# Designing a minibinder for a biotin/lipoyl attachment domain

The target is a biotin/lipoyl attachment domain-containing protein from Actinomycetes.

Target sequence: MRHEVVAELPGNIWKIEVEPGARVEPGHCLLVMETMKMEIPVHAETAALVAEVRVAPGDQVAAGDVLVVLAP

Starting binder sequence: DEEAREQLLTILRILYRDARRSKEQGDEDDLETFERALRSLADMLAEVYGVDISDITERFRELQRMIEENRERREIYDALIDLAEDIAEILQ

A model of the two together, with the target as the first chain:
Amino acid sequence: MRHEVVAELPGNIWKIEVEPGARVEPGHCLLVMETMKMEIPVHAETAALVAEVRVAPGDQVAAGDVLVVLAP
Amino acid sequence: DEEAREQLLTILRILYRDARRSKEQGDEDDLETFERALRSLADMLAEVYGVDISDITERFRELQRMIEENRERREIYDALIDLAEDIAEILQ
């Protein structure tokens, strides 16, 4: 079952650290957001395959926006 | 002001969760990122609320020395987590 990694805060996408097709483990950095001038990494919480990356550097996101889609 | 406080608390929860995960799993590179993010948050606390953060700043200096000395990883993360908890109390 696929699941969505969503933004917990509004902000800008600073860097993308993964590509579709990559395998990730818990704690693997998927991307880095910038919010309130702070760099906030977004990590995988489970082992998964990166199915989609829905954002690009420079994008502005709101809380709840999908960033990455993961598949078991 | 109240919205900003809630966003800072959310950032702090994210950092706290990530630091606890990294303490258990020992992921490379997360420690300096956590320290830097938490320092930035403490600096904003001083700017937004006018809180004297002299004690917090000195604890960051001590944390930096622990990292440079390659102190035990769990010890460094425990200090970082304690600092995050203290900053959270100021925000609440």

All structures and binding outcomes here are computed predictions, and none has been measured.

1. Does A37D bring about stronger predicted binding than the starting design? Yes, it does. In the binder's second helix, A37 grazes target M38 and E39, and aspartate extends that light touch to I40 and P41. Binder I11 also picks up target M36. A closer fit may explain the gain, since no salt bridge appears. This design becomes the reference, the best so far, on which the next replacement is made.

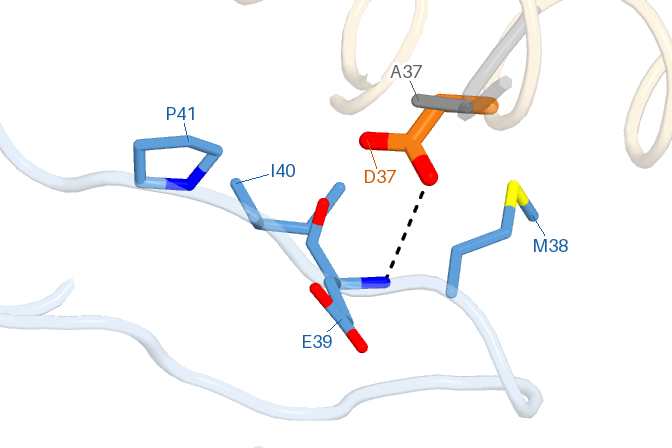
A37D beside target M38, E39, I40 and P41, with the old side chain gray, the new one orange and target residues blue. The close-ups each come from a single predicted structure, whose polar contacts are dashed; the text follows the consensus of the predictions, so the two can differ.

2. Is the binder expected to be worse after R21L? Yes, it binds worse in the model. R21, in the first helix, lies against target H43 and forms a salt bridge with E45. Leucine only brushes target G27 and A44, which in this setting seems too little to repay the lost contacts. R21 stays.

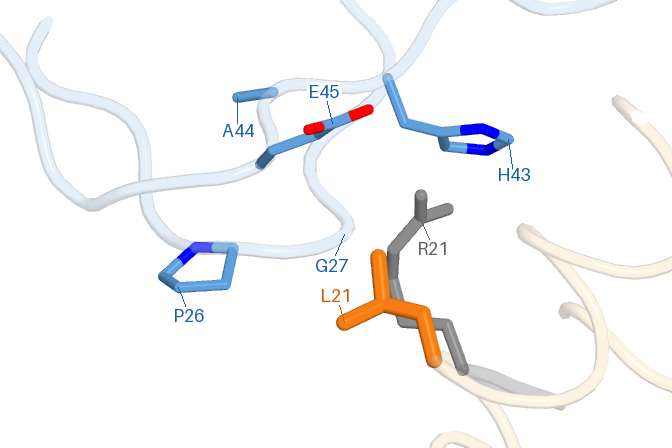
R21L with target P26, G27, H43, A44 and E45.

3. Consider I11F+D37K. Does it raise, lower or preserve predicted binding? It lowers it sharply. Binder I11 normally nestles among target L9, T35, M36 and M38, but the variant cannot be placed reliably on the target. A bulky ring might crowd that patch, or lysine might suit position 37 poorly. The two effects cannot be separated, and both replacements are dropped.

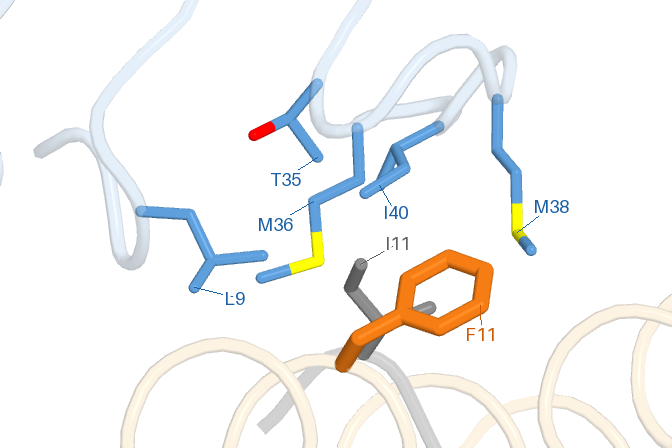
I11F with target L9, T35, M36, M38 and I40.

4. Is the modelled interaction likely to be reinforced by A4M+D30I? No, it is likely left as is. In the first helix, M4 packs against target M36, and in the second, I30 packs against target H43, where the original residues make only glancing contact. The added hydrophobic contact brings no clear net benefit, so the reference stands.

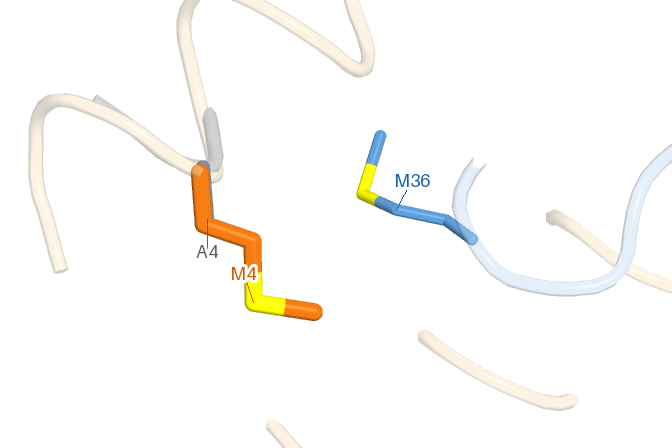
A4M next to target M36.

5. Does T10W give stronger predicted binding than the reference? No, binding weakens. Tryptophan rests on target L9 just as threonine does, but its first-helix neighbours suffer: Q7 and I11 lose target L9, and I14 loses target I40. Although binder D37 gains contact with target E39, the large ring appears to unsettle the helix's fit. T10 stays.

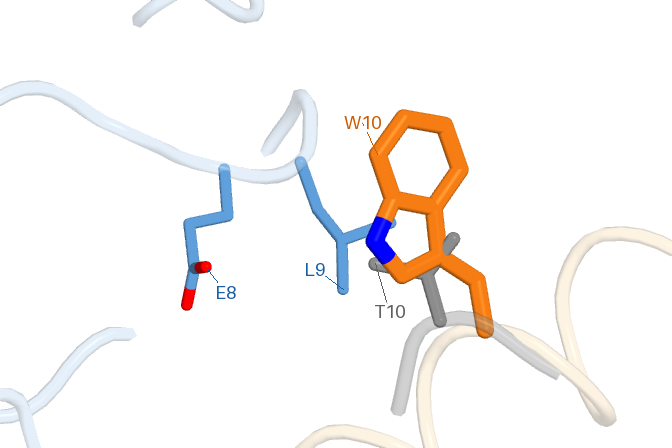
T10W with target E8 and L9.

6. Does R36K make this a worse binder? No, it is predicted to bind about the same. R36, in the second helix, forms a salt bridge with target E39, which the shorter lysine scarcely reaches. That bridge seems to contribute little, and the reference keeps its arginine.

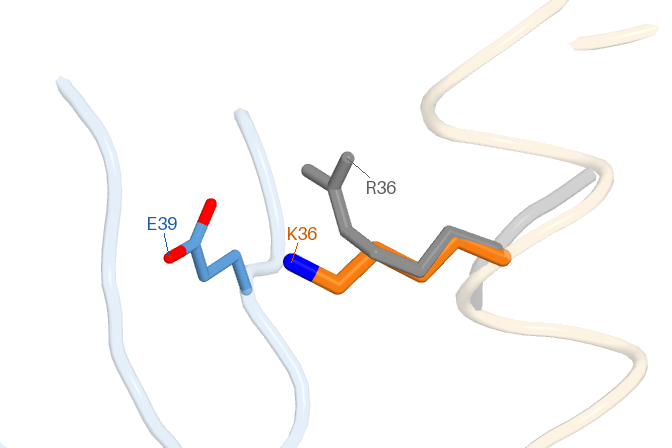
R36K next to target E39.

7. Take A4Q. Does it raise, lower or preserve computed binding? It preserves it. Glutamine lies against target M36 more fully than alanine does, much as methionine did in round 4. Extra contact near the start of the first helix apparently matters little, and A4 stays.

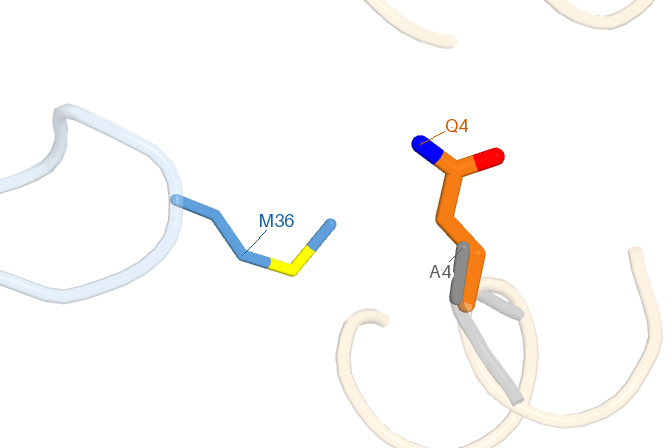
A4Q next to target M36.

8. Is M44I likely to reinforce the interaction? Yes, the prediction is that it does. M44, in the second helix, packs against target M36, whereas isoleucine gives up that contact and only skims target M38. The contacts do not explain the gain, though a shorter, less flexible side chain may be easier to accommodate here. I44 joins the reference.

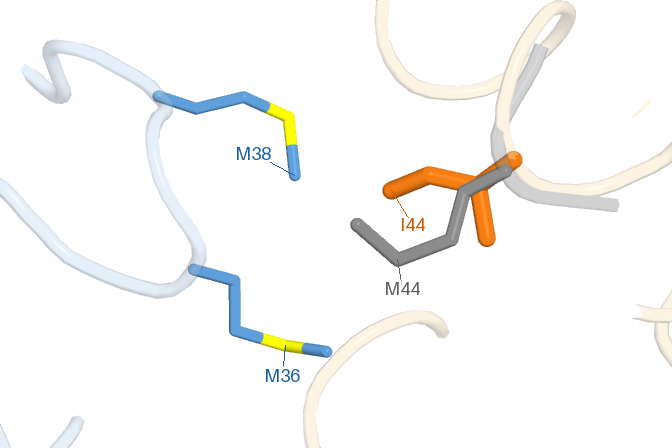
M44I with target M36 and M38.

9. Does D30F strengthen predicted binding? Yes, stronger binding results. In the current reference, binder D30 makes a hydrogen bond to target H43. Phenylalanine trades it for packing against both P41 and H43. A broad aromatic face plausibly suits these two rings, and the isoleucine of round 4 packed only on H43. F30 is carried forward.

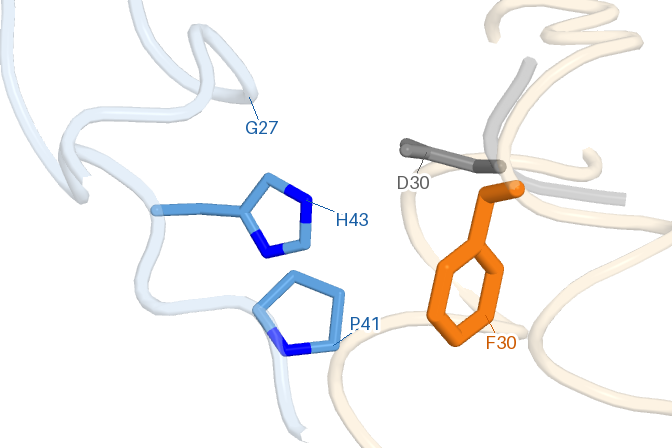
D30F with target G27, P41 and H43.

10. Is the binder expected to be worse after S22T? Yes, its predicted binding falls. Neither serine nor threonine at this first-helix position makes lasting contact with the target, but neighbouring R21 loses its packing on target G27. Threonine branches close to the backbone and may disturb the end of the helix. S22 stays.

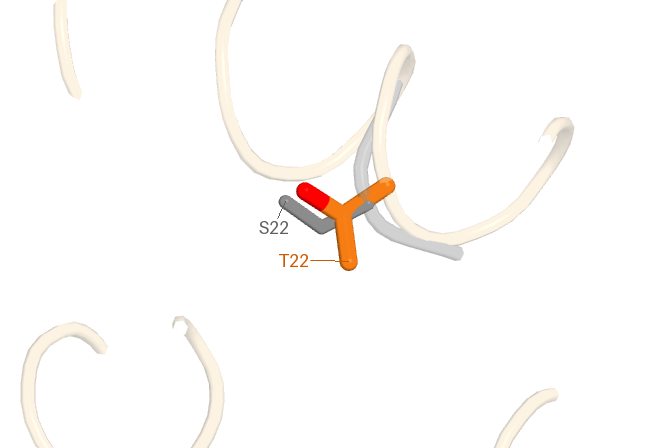
S22T, with no target residue close enough to be drawn.

11. Consider D18S+R21L. Does it raise, lower or preserve predicted binding? It raises it. In the first helix, S18 keeps aspartate's hydrogen bond and packing with target H43 while removing a negative charge near target E45. L21 gives up arginine's bonds to H43 and E45 and packs against target P26, G27 and E45. The binder's loop residue D27 gains hydrogen bonds to target H43 and, backbone to backbone, G27, while the first helix sheds some contact with target L9 and M38. R21L alone hurt in round 2, so it may need S18, although positions 30 and 44 have also changed since then. Both replacements enter the reference.

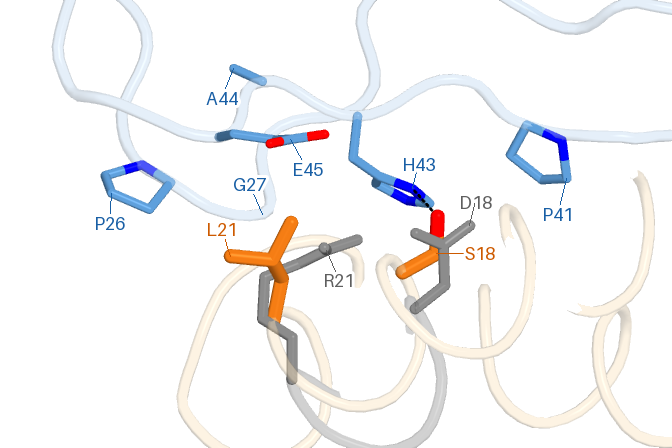
D18S+R21L with target P26, G27, P41, H43, A44 and E45.

12. Is the modelled interaction likely to be reinforced by L21S+F30V? No, it is badly undermined. Binder S21 merely grazes target G27, and V30 has no lasting contact to replace phenylalanine's hold on target P41 and H43. Binder D27 also loses both hydrogen bonds. The smaller side chains probably leave this region underfilled, but neither can be blamed alone. Both are discarded.

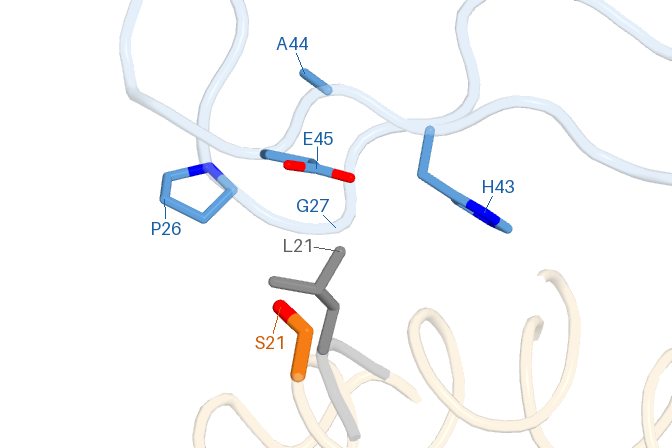
L21S with target P26, G27, H43, A44 and E45.

13. Does L45I bring about stronger predicted binding? No, binding weakens. This second-helix position has no lasting target contact with either side chain. Elsewhere, binder Q7 loses target P10, and I11 trades target I40 for M38. The different branching may shift how the binder's helices sit together. L45 stays.

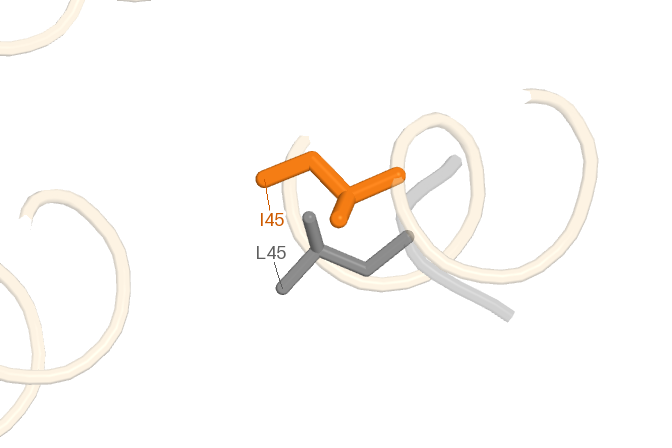
L45I, with no target residue close enough to be drawn.

14. Does E58G leave a worse binder than the reference? Yes, it is computed to bind worse. Position 58 is in the third helix and makes no steady target contact. Even so, binder Q7, L21 and D27 lose packing on target P10, G27 and H43 respectively, while I11 and T33 each gain a contact. Glycine tends to destabilize helices and may loosen the scaffold. E58 stays.

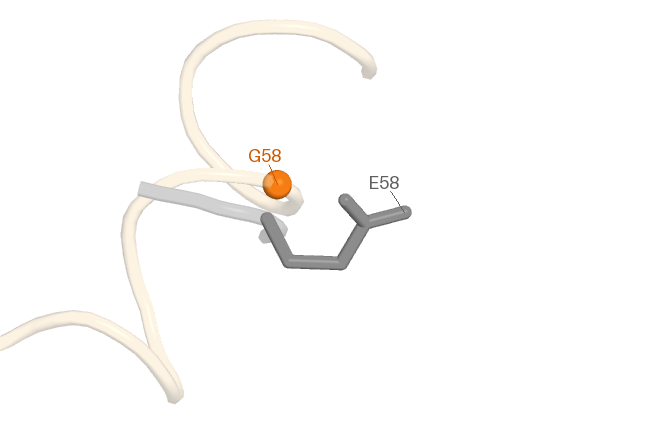
E58G, with no target residue close enough to be drawn.

15. Take Q25N. Does it raise, lower or preserve predicted binding? It preserves it. In the binder's loop, either amide can hydrogen bond to the backbone of target P26. Nearby, binder D27 loses its backbone bond with target G27 and its packing on H43, at no clear cost. The reference keeps Q25.

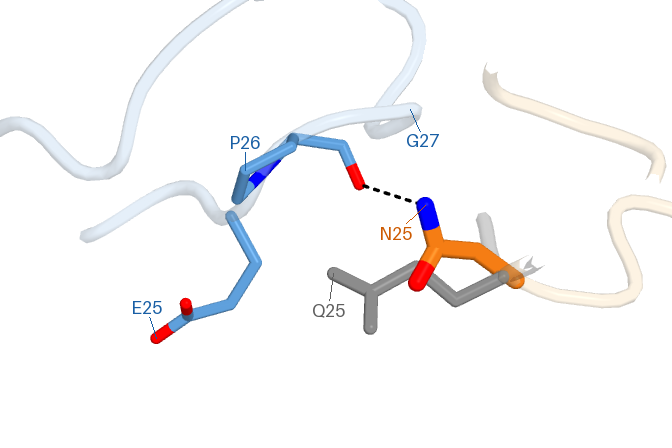
Q25N with target E25, P26 and G27.

16. Is L41N likely to reinforce the modelled interaction? No, it likely undermines it. L41, in the second helix, packs against target M38, which asparagine hardly reaches. Binder I11 picks up M38, but Q7 loses target P10. A short polar amide is probably a poor partner for the greasy methionine, and L41 stays.

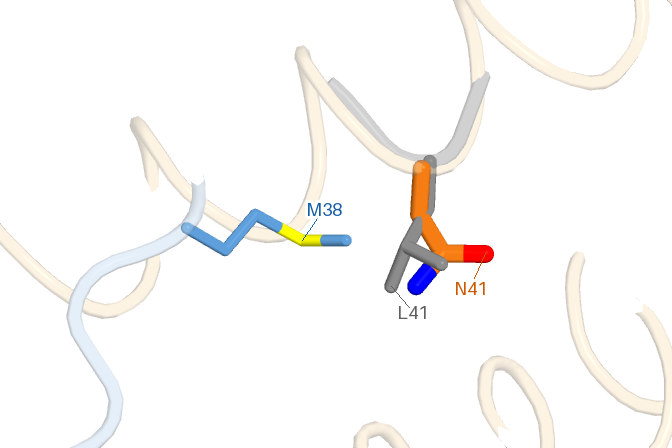
L41N next to target M38.

17. Does L21K give stronger predicted binding? No, binding weakens greatly. Lysine keeps leucine's contact with target G27 but loses P26 and E45, forming no salt bridge despite its charge. Binder D27 loses both hydrogen bonds, and new contacts from T33 and D37 to target E39 do not compensate. In this reference, leucine seems to help seat the binder's loop, so it stays.

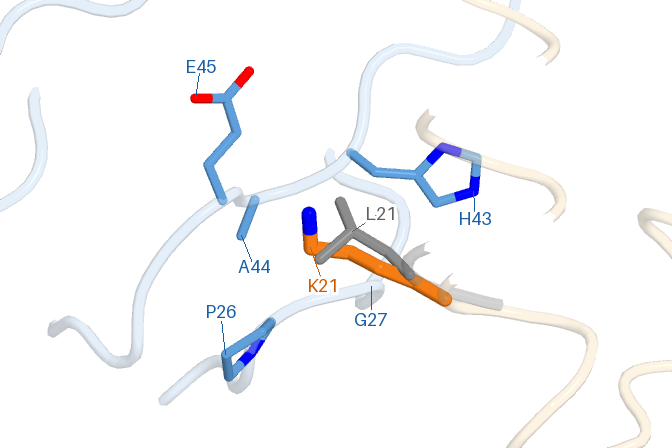
L21K with target P26, G27, H43, A44 and E45.

18. Is the binder expected to be worse after D37R? Yes, it binds far worse in the model. Binder D37 now packs against target M38, whereas arginine forms a salt bridge with E39 and rests on P41. The first helix's contacts also rearrange, gaining some but losing those from Q7 to target P10, T10 to E8 and I11 to T35. A long, positive side chain here may displace the binder, which would also fit the lysine variant in round 3. D37 stays.

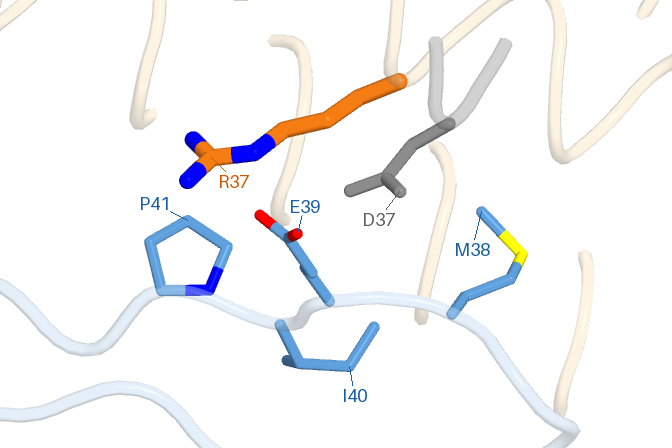
D37R with target M38, E39, I40 and P41.

19. Consider L9Q+T10L. Does it raise, lower or preserve predicted binding? It lowers it. Binder position 9 has no steady target contact before or after, while L10 keeps threonine's contact with target L9 but loses E8. Binder Q7 also loses target P10, and L21 loses P26 and G27. Either replacement could be shifting the first helix, and neither is kept.

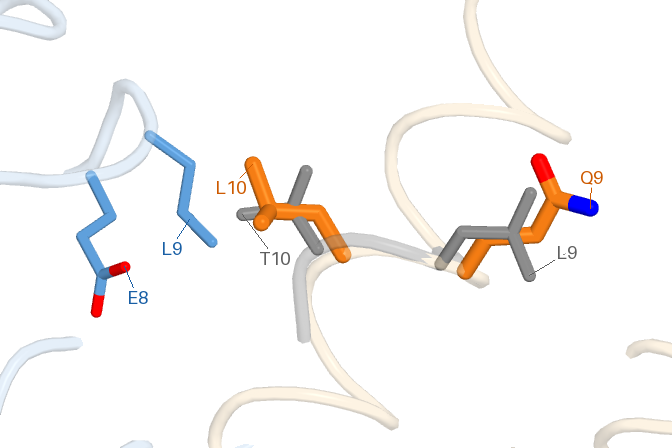
L9Q+T10L with target E8 and L9.

The best design overall comes from round 11 and carries D18S+R21L+D30F+A37D+M44I. It is predicted to bind far better than the starting design, with a confidently modelled interface.

Final binder sequence: DEEAREQLLTILRILYRSARLSKEQGDEDFLETFERDLRSLADILAEVYGVDISDITERFRELQRMIEENRERREIYDALIDLAEDIAEILQ

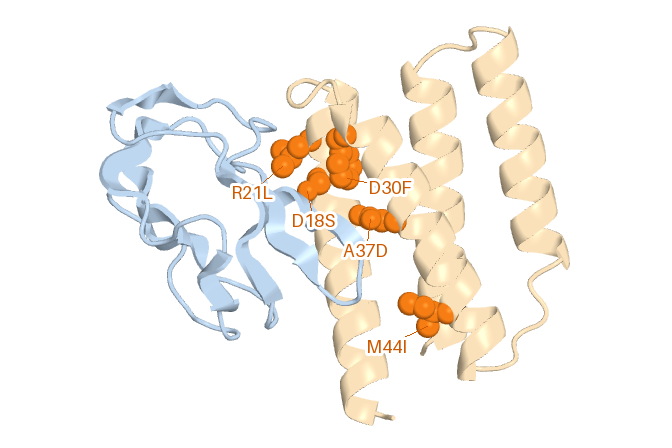
The final complex, with the target pale blue, the binder pale orange and side chains that differ from the start as orange spheres.

So what does this target want from a binder? Around target L9, T35, M36, M38 and I40, the predictions favor aliphatic side chains, supplied by binder L8, I11, I14 and L41. Threonine suits binder position 10, and isoleucine is preferred to methionine at 44. Beside target M38, position 37 does best with the short aspartate.

Around target P26, G27, P41, H43 and E45, the predictions favor an aromatic ring at binder position 30 and leucine at 21, paired with a small, neutral hydrogen-bonding residue at 18. Binder Q25 and D27 add hydrogen bonds from the loop, and R17 forms salt bridges with target E8 and E45.

The models argue against tryptophan at binder position 10, lysine at 21, arginine at 37, asparagine at 41 and shrinking 21 and 30 together. Extra bulk at position 4 offers little, and a new salt bridge is no guarantee of a gain. Even without touching the target, the binder's helices are predicted to do better keeping S22, L45 and E58 than taking threonine, isoleucine and glycine there.